An arginine projects from a helix of the target, the transcription regulator PadR N-terminal domain-containing protein from Bacteria, in a site it shares with other basic and aromatic side chains. A 94-residue minibinder faced this site mainly through its strands.

Target sequence: MCKKGKCNCNKSACGCPSGRTPRFLQPSILLLLSKVPSHGYELMENLRKGRYLETKPDPGAVYRILRRLENDGCVKADWQTKQPGPAKKVYEVTASGKKLLREWAKSIRKKRESLDTFLSEYNNHVNAK

Starting binder: QFKNIEKEPVEDDYDYDELLVMEYQGFKIIVVDPKENEVLIVVQAKNGDFSAVEFKLKNGKWYARYEGASPEFAKVVEDLEYYADDLIKEIRSQ

This is the structural model for those sequences.
Amino acid sequence: MCKKGKCNCNKSACGCPSGRTPRFLQPSILLLLSKVPSHGYELMENLRKGRYLETKPDPGAVYRILRRLENDGCVKADWQTKQPGPAKKVYEVTASGKKLLREWAKSIRKKRESLDTFLSEYNNHVNAK
Amino acid sequence: QFKNIEKEPVEDDYDYDELLVMEYQGFKIIVVDPKENEVLIVVQAKNGDFSAVEFKLKNGKWYARYEGASPEFAKVVEDLEYYADDLIKEIRSQ
């Protein structure tokens, strides 16, 4: 949508076949943290492995989302210093974060249904020739 | 001493914003959250490895904590903590 003035509709997103579905970065972060509390480096690795994203996530974007979720009470974070080496800031999803994740899942399901409808009509058209 | 200062777009699912980015000795410094008494940055090496660095203000002095897997970030964070007044002044002037 272009409602935000800087929307996912950068020029490639609006006109490029490979450009845009939603990035799902925030819901992916919430999902991974709901499975296991993680520090940012672990989260980055799991985001790369999870295959939810078309591109590797940028650390700036991930930490911006983590900070926003923390400020909104959707994740909480603690520094753990028990282990040798640099301290680790560990993020854990809260009850509010789990509610937000459920709302994301509802929204993603609706989008999937719309995309399935489009592809079904396309396939029917092409097969009818 | 902080060069190549610019703003770079960041996209998330709801917002498309710009983050201040600068260079220090070959490391990319991405300014994530510059609050009054707390500043969060990401320091990224050329190979893509990164460290998240939190600066907190205590009694007029900035202190840094960081997370990251590589020892090379310990030296960079120590430098950035030493120059924190200059760094944060630069961030705030943008």
């Amino acid at each position: 949508m272009c409602k935000k003035g800087k929307c996912n509709c950068n020029k490639s997103a609006c006109g490029c076949p490979s450009g845009r579905t939603p990035r799902f970065l925030q819901p992916s972060i919430l999902l991974l943290l709901s499975k296991v509390p993680s520090h940012g480096y672990e989260l980055m690795e799991n985001l790369r492995k999870g295959r939810y994203l078309e591109t590797k996530p940028d650390p700036g974007a991930v930490y911006r989302i983590l900070r926003r979720l923390e400020n909104d009470g959707c994740v909480k974070a603690d520094w753990q210093t028990k282990q040798p080496g640099p301290a680790k800031k560990v993020y854990e999803v809260t009850a509010s974060g789990k509610k937000l994740l459920r709302e994301w899942a509802k929204s993603i399901r609706k989008k999937r249904e719309s995309l399935d409808t489009f592809l079904s009509e396309y396939n029917n058209h092409v097969n009818a020739k | 001493q902080f060069k190549n200062i610019e703003k770079e777009p960041v996209e998330d699912d709801y917002d498309y914003d710009e983050l201040l980015v600068m260079e220090y000795q070959g490391f990319k410094i991405i300014v994530v959250d510059p609050k009054e008494n707390e500043v969060l940055i990401v320091v990224q090496a050329k190979n893509g490895d990164f460290s998240a660095v939190e600066f907190k203000l205590k009694n007029g002095k900035w202190y840094a904590r960081y997370e990251g897997a590589s020892p090379e970030f310990a030296k960079v964070v120590e430098d950035l903590e030493y120059y924190a007044d200059d760094l944060i002044k630069e961030i705030r002037s943008q």

All structures were computed rather than measured, so every effect on binding is a prediction. Each variant was made from, and compared with, the best design so far, called the parent sequence. All edits were to the binder.

## Variant 1

D12K/E54L/E67R replaced three acids: D12 lay against target I65, E54 paired with target R67 and K89 and hydrogen-bonded to W79, and E67 hydrogen-bonded to target Y63. This binder was predicted to bind far more weakly than the parent sequence. No reliable pose emerged. Adding positive charge against a basic surface was a plausible cause.

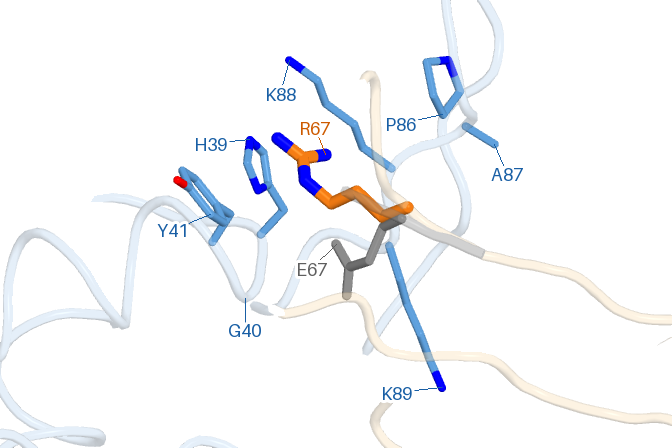
E67R laid onto the parent pose near target Y41 and K89, with the old side chain gray, the new one orange and target residues blue. Dashes in these pictures mark polar contacts in a single prediction; only those that persist from model to model count as bonds in the text.

## Variant 2

In V10R/Y14F/I30F, the original residues touched target A61, W104 and, marginally, G60, respectively. Predicted binding was weaker. The pose shifted: binder R10 found no steady partner, F14 met target T21, F30 rested on target G60, and binder E54 lost target W79. No single edit could be blamed.

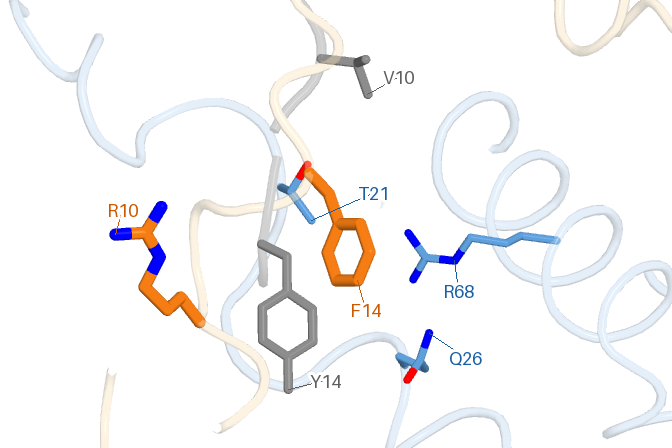
Y14F and V10R near target T21, Q26 and R68, with the parent laid onto the new pose.

## Variant 3

E11Y/Y16W/E54T changed E11, which bonded to target R20 and R23, the unengaged Y16, and E54. The resulting binder was expected to stick less well than the parent sequence. Y11 only grazed the target, and W16 and T54 made no steady contact. The lost salt bridges probably outweighed a new one between binder D12 and target R68.

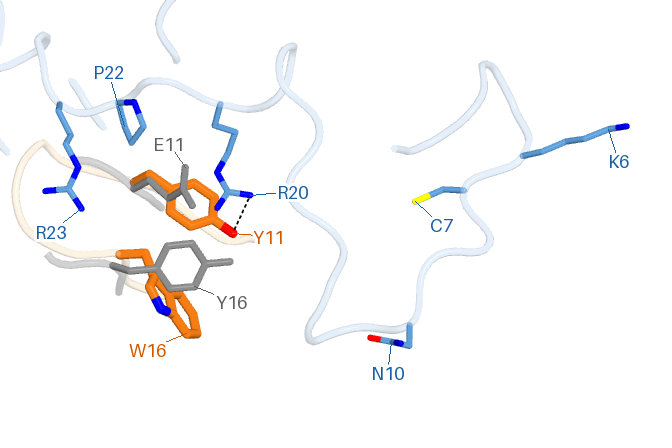
E11Y and Y16W near target R20, P22 and R23.

## Variant 4

D12E/D13P/E67L altered the contacts with target I65 and Y63, along with loop residue D13, which hydrogen-bonded to the target backbone from R23 to Q26. The edits severely compromised predicted affinity. The binder could not be placed with confidence, leaving the cause unresolved.

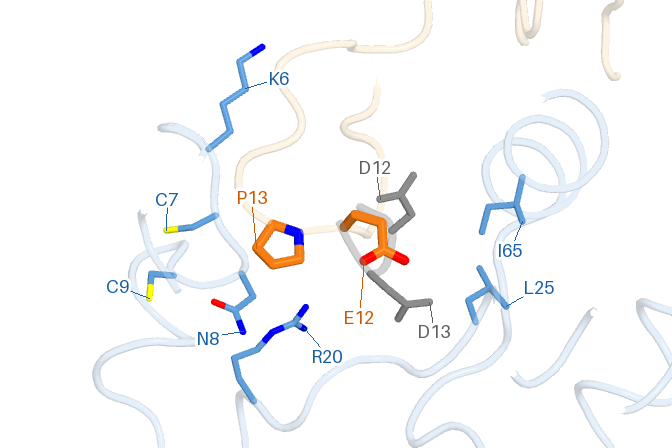
D13P and D12E laid onto the parent pose near target R20, L25 and I65.

## Variant 5

D12Q/D13Q/Y14K rewrote the stretch touching target I65, R23 to Q26, and W104. This binder was predicted to bind about as strongly as the parent sequence, which was kept. Those contacts disappeared as the pose shifted, while binder L19 reached target G60. The stretch's original contacts therefore appeared dispensable.

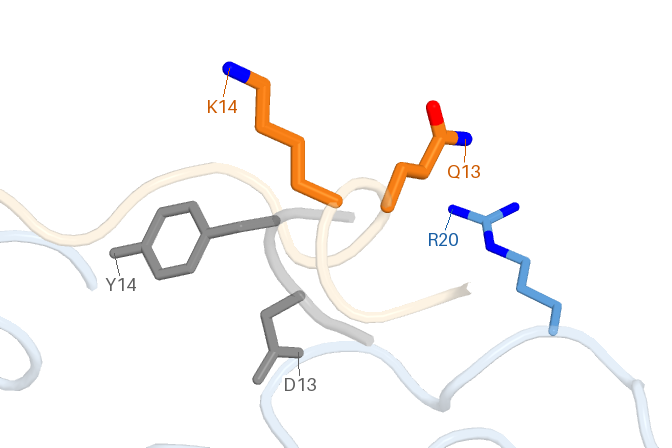
D13Q and Y14K near target R20, with the parent laid onto the new pose.

## Variant 6

E67M alone replaced the acid that hydrogen-bonded to target Y63. In the model, the variant bound less strongly. M67 settled against target W79 and K89, while binder E54 lost its hold on W79. The new packing apparently did not repay the lost polar contacts.

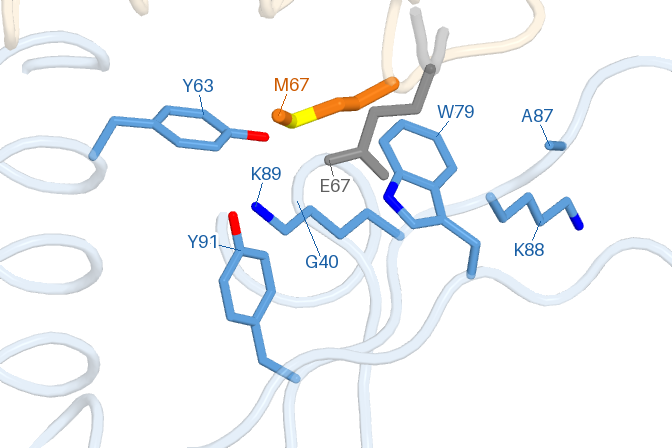
E67M near target Y63, W79 and K89.

## Variant 7

D13S/F50L/Y66I changed the loop aspartate, the F50 ring nestled among target Y41, M44, P59 and Y63, and Y66 beside target P86. This binder was expected to stick far worse than the parent sequence. It had no dependable pose. Leucine may have underfilled the hydrophobic patch, although that edit was not isolated.

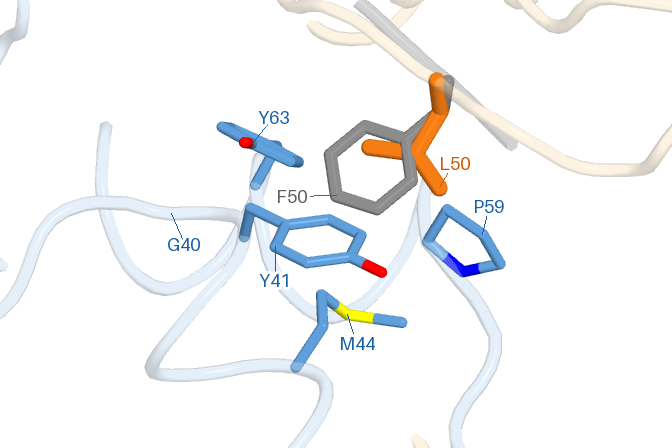
F50L near target Y41, M44, P59 and Y63.

## Variant 8

L40H replaced a fourth-strand leucine lying against target R67. The edit boosted predicted affinity and was carried forward. Histidine kept the packing and added a hydrogen bond to R67, probably suiting its polar tip better. Binder E54 lost its salt bridge to that arginine, but binder L19 and V32 gained contact with target G60, and binder D33 with target N71.

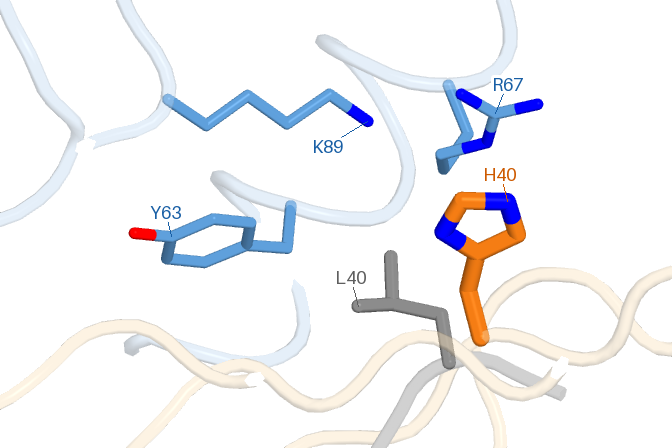
L40H near target Y63, R67 and K89.

## Variant 9

V32T added a hydroxyl where a third-strand valine touched target G60, Y63 and R64. Computed binding was about equal to that of the parent sequence, and valine stayed. Threonine retained the packing, presumably through its similar shape, and a new backbone hydrogen bond to target R64 brought no clear gain.

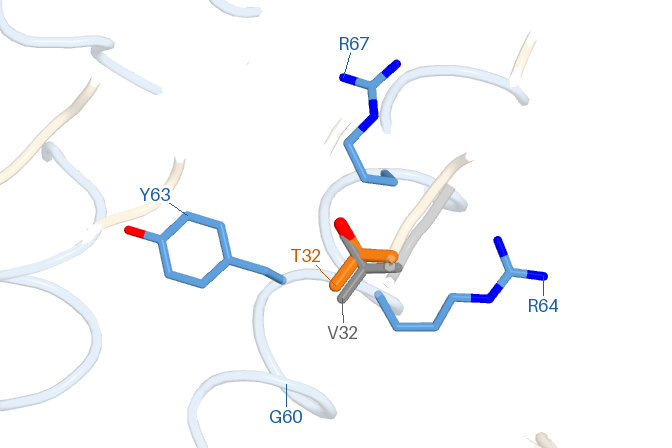
V32T near target G60, Y63, R64 and R67.

## Variant 10

D13E/E38N/F50L altered the loop contact with target F24 and W104, a salt bridge to target R67, and the ring in the hydrophobic patch. The variant was predicted to bind far less strongly. E13 and N38 only brushed the target, and L50 reached only target P59. Lost charge pairing and reduced packing may both have contributed.

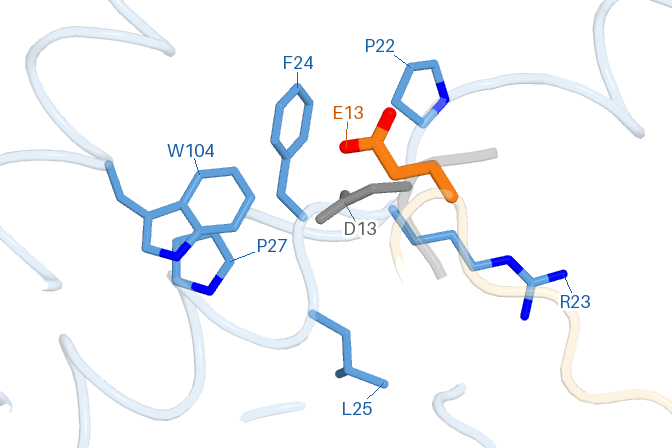
D13E near target P22, R23, F24 and W104.

## Variant 11

L19S/F50E/A69M changed L19, which lay on target G60 and R64, the F50 ring, and A69, which skimmed target P86. The modelled binder stuck far worse than the parent sequence. In a different pose, S19 hydrogen-bonded to target D58 and G60, E50 retained only target Y63, and M69 had no steady partner. A carboxylate probably suited the hydrophobic patch poorly.

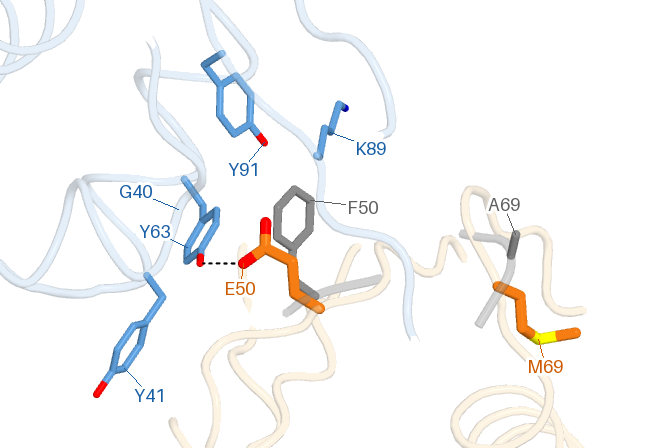
F50E and A69M near target Y41, Y63 and K89, with the parent laid onto the new pose.

## Variant 12

In Y14E/D17E/R65M, the old Y14 grazed target R20, D17 paired with target R64 and R68, and R65 rested on target W79. The edits raised predicted affinity, and all were carried forward. E17 and M65 kept the same partners, E14 grazed target R23, and binder V32 gained a backbone hydrogen bond to target R64. Contacts changed little, so the added negative charge may explain the gain.

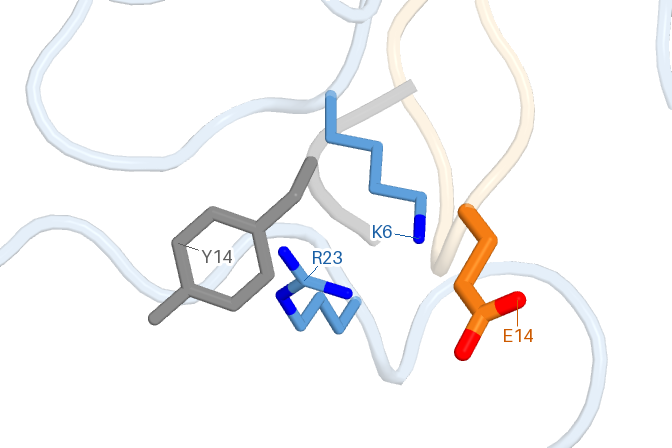
Y14E near target K6 and R23, with the parent laid onto the new pose.

## Variant 13

E8K/D15E/M65R changed the unengaged E8, the D15 salt bridge to target R68, and M65 on target W79. This binder was predicted to bind about as strongly as the parent sequence and was not adopted. K8 paired with target D58, E15 lost the bridge, and R65 still lay on target W79. Gain and loss may have cancelled.

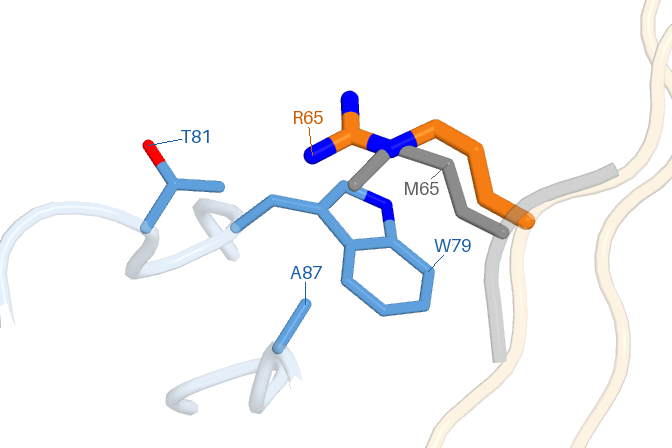
M65R near target W79, T81 and A87.

## Variant 14

D13Q/D33P/A52P replaced D13, then touching target R23 and W104, D33, bonded to target R64, R67 and N71, and A52 on target Y63. Computed binding was far weaker. Q13 moved to target I65 and both prolines kept some contact, but the D33 salt bridges vanished. Proline, lacking an amide hydrogen, may also have disturbed both strands.

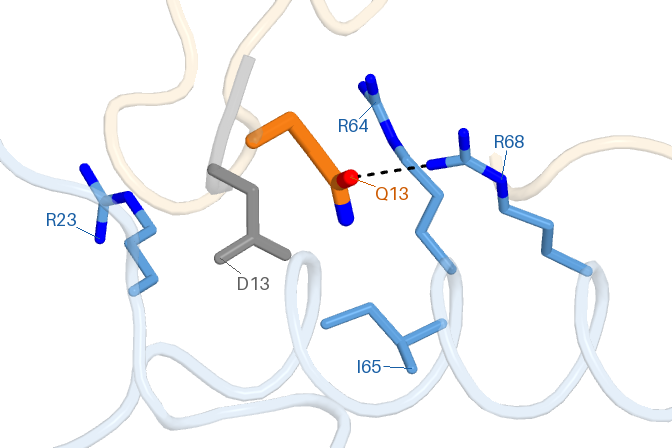
D13Q near target R23, I65 and R68, with the parent laid onto the new pose.

## Variant 15

D33F alone replaced the aspartate bridging target R64 and R67. The binder bearing it was expected to stick far worse. No reliable pose was found, suggesting that a bulky, uncharged ring could not stand in for a small acid between two arginines.

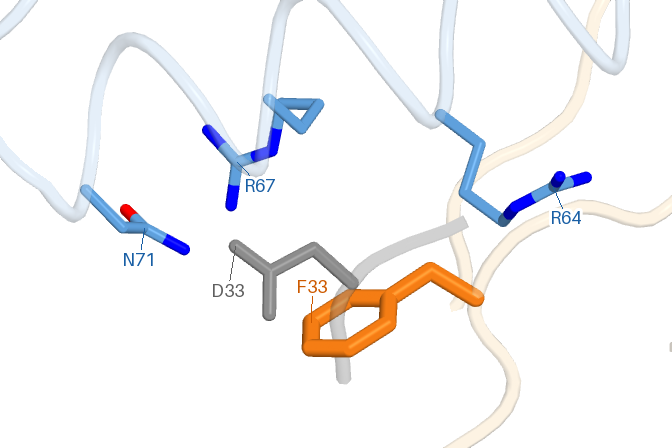
D33F near target R64, R67 and N71.

## Variant 16

L19F/V32T/M65P changed L19 on target R64, V32 on target G60, Y63 and R64, and M65 on target W79. The edits sharply reduced predicted affinity, and the pose was uncertain. Because V32T had been tolerated earlier, the larger ring or the strand proline was the likelier cause.

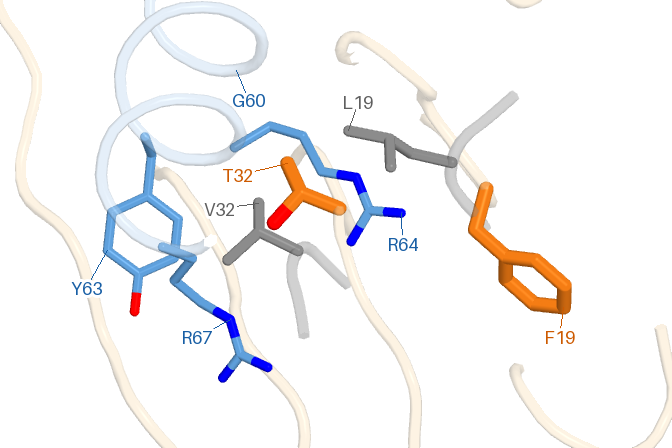
V32T and L19F near target G60, Y63, R64 and R67.

## Final design and target preferences

The best design was variant 12, carrying Y14E/D17E/L40H/R65M, and it was predicted to bind far better than the start, with a confidently modelled interface.

Final binder: QFKNIEKEPVEDDEDYEELLVMEYQGFKIIVVDPKENEVHIVVQAKNGDFSAVEFKLKNGKWYAMYEGASPEFAKVVEDLEYYADDLIKEIRSQ

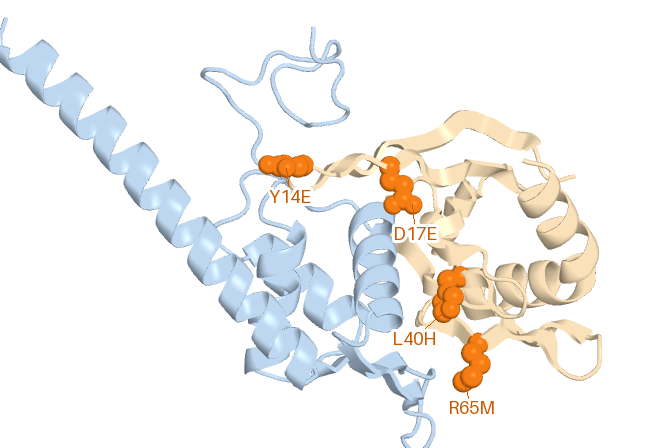
The final complex, with the target pale blue, the binder pale orange and side chains that differ from the start as orange spheres.

The predictions favored an acidic sheet facing target R64, R67 and R68. Single edits supported aspartate at binder position 33 and histidine at 40, while acids at 15, 17 and 38 supplied further salt bridges. Binder E67 fared better than methionine, and E54 linked target W79 and K89. The patch around target Y63 appeared to prefer phenylalanine at binder position 50, though only combined edits tested this, and position 32 accepted valine or threonine. Binder residues 12 to 14 could be replaced together, and position 65 reached target W79 as either methionine or arginine. The predictions argued against stripping acids from the core of the interface, shrinking or charging binder position 50, and placing proline in the strands.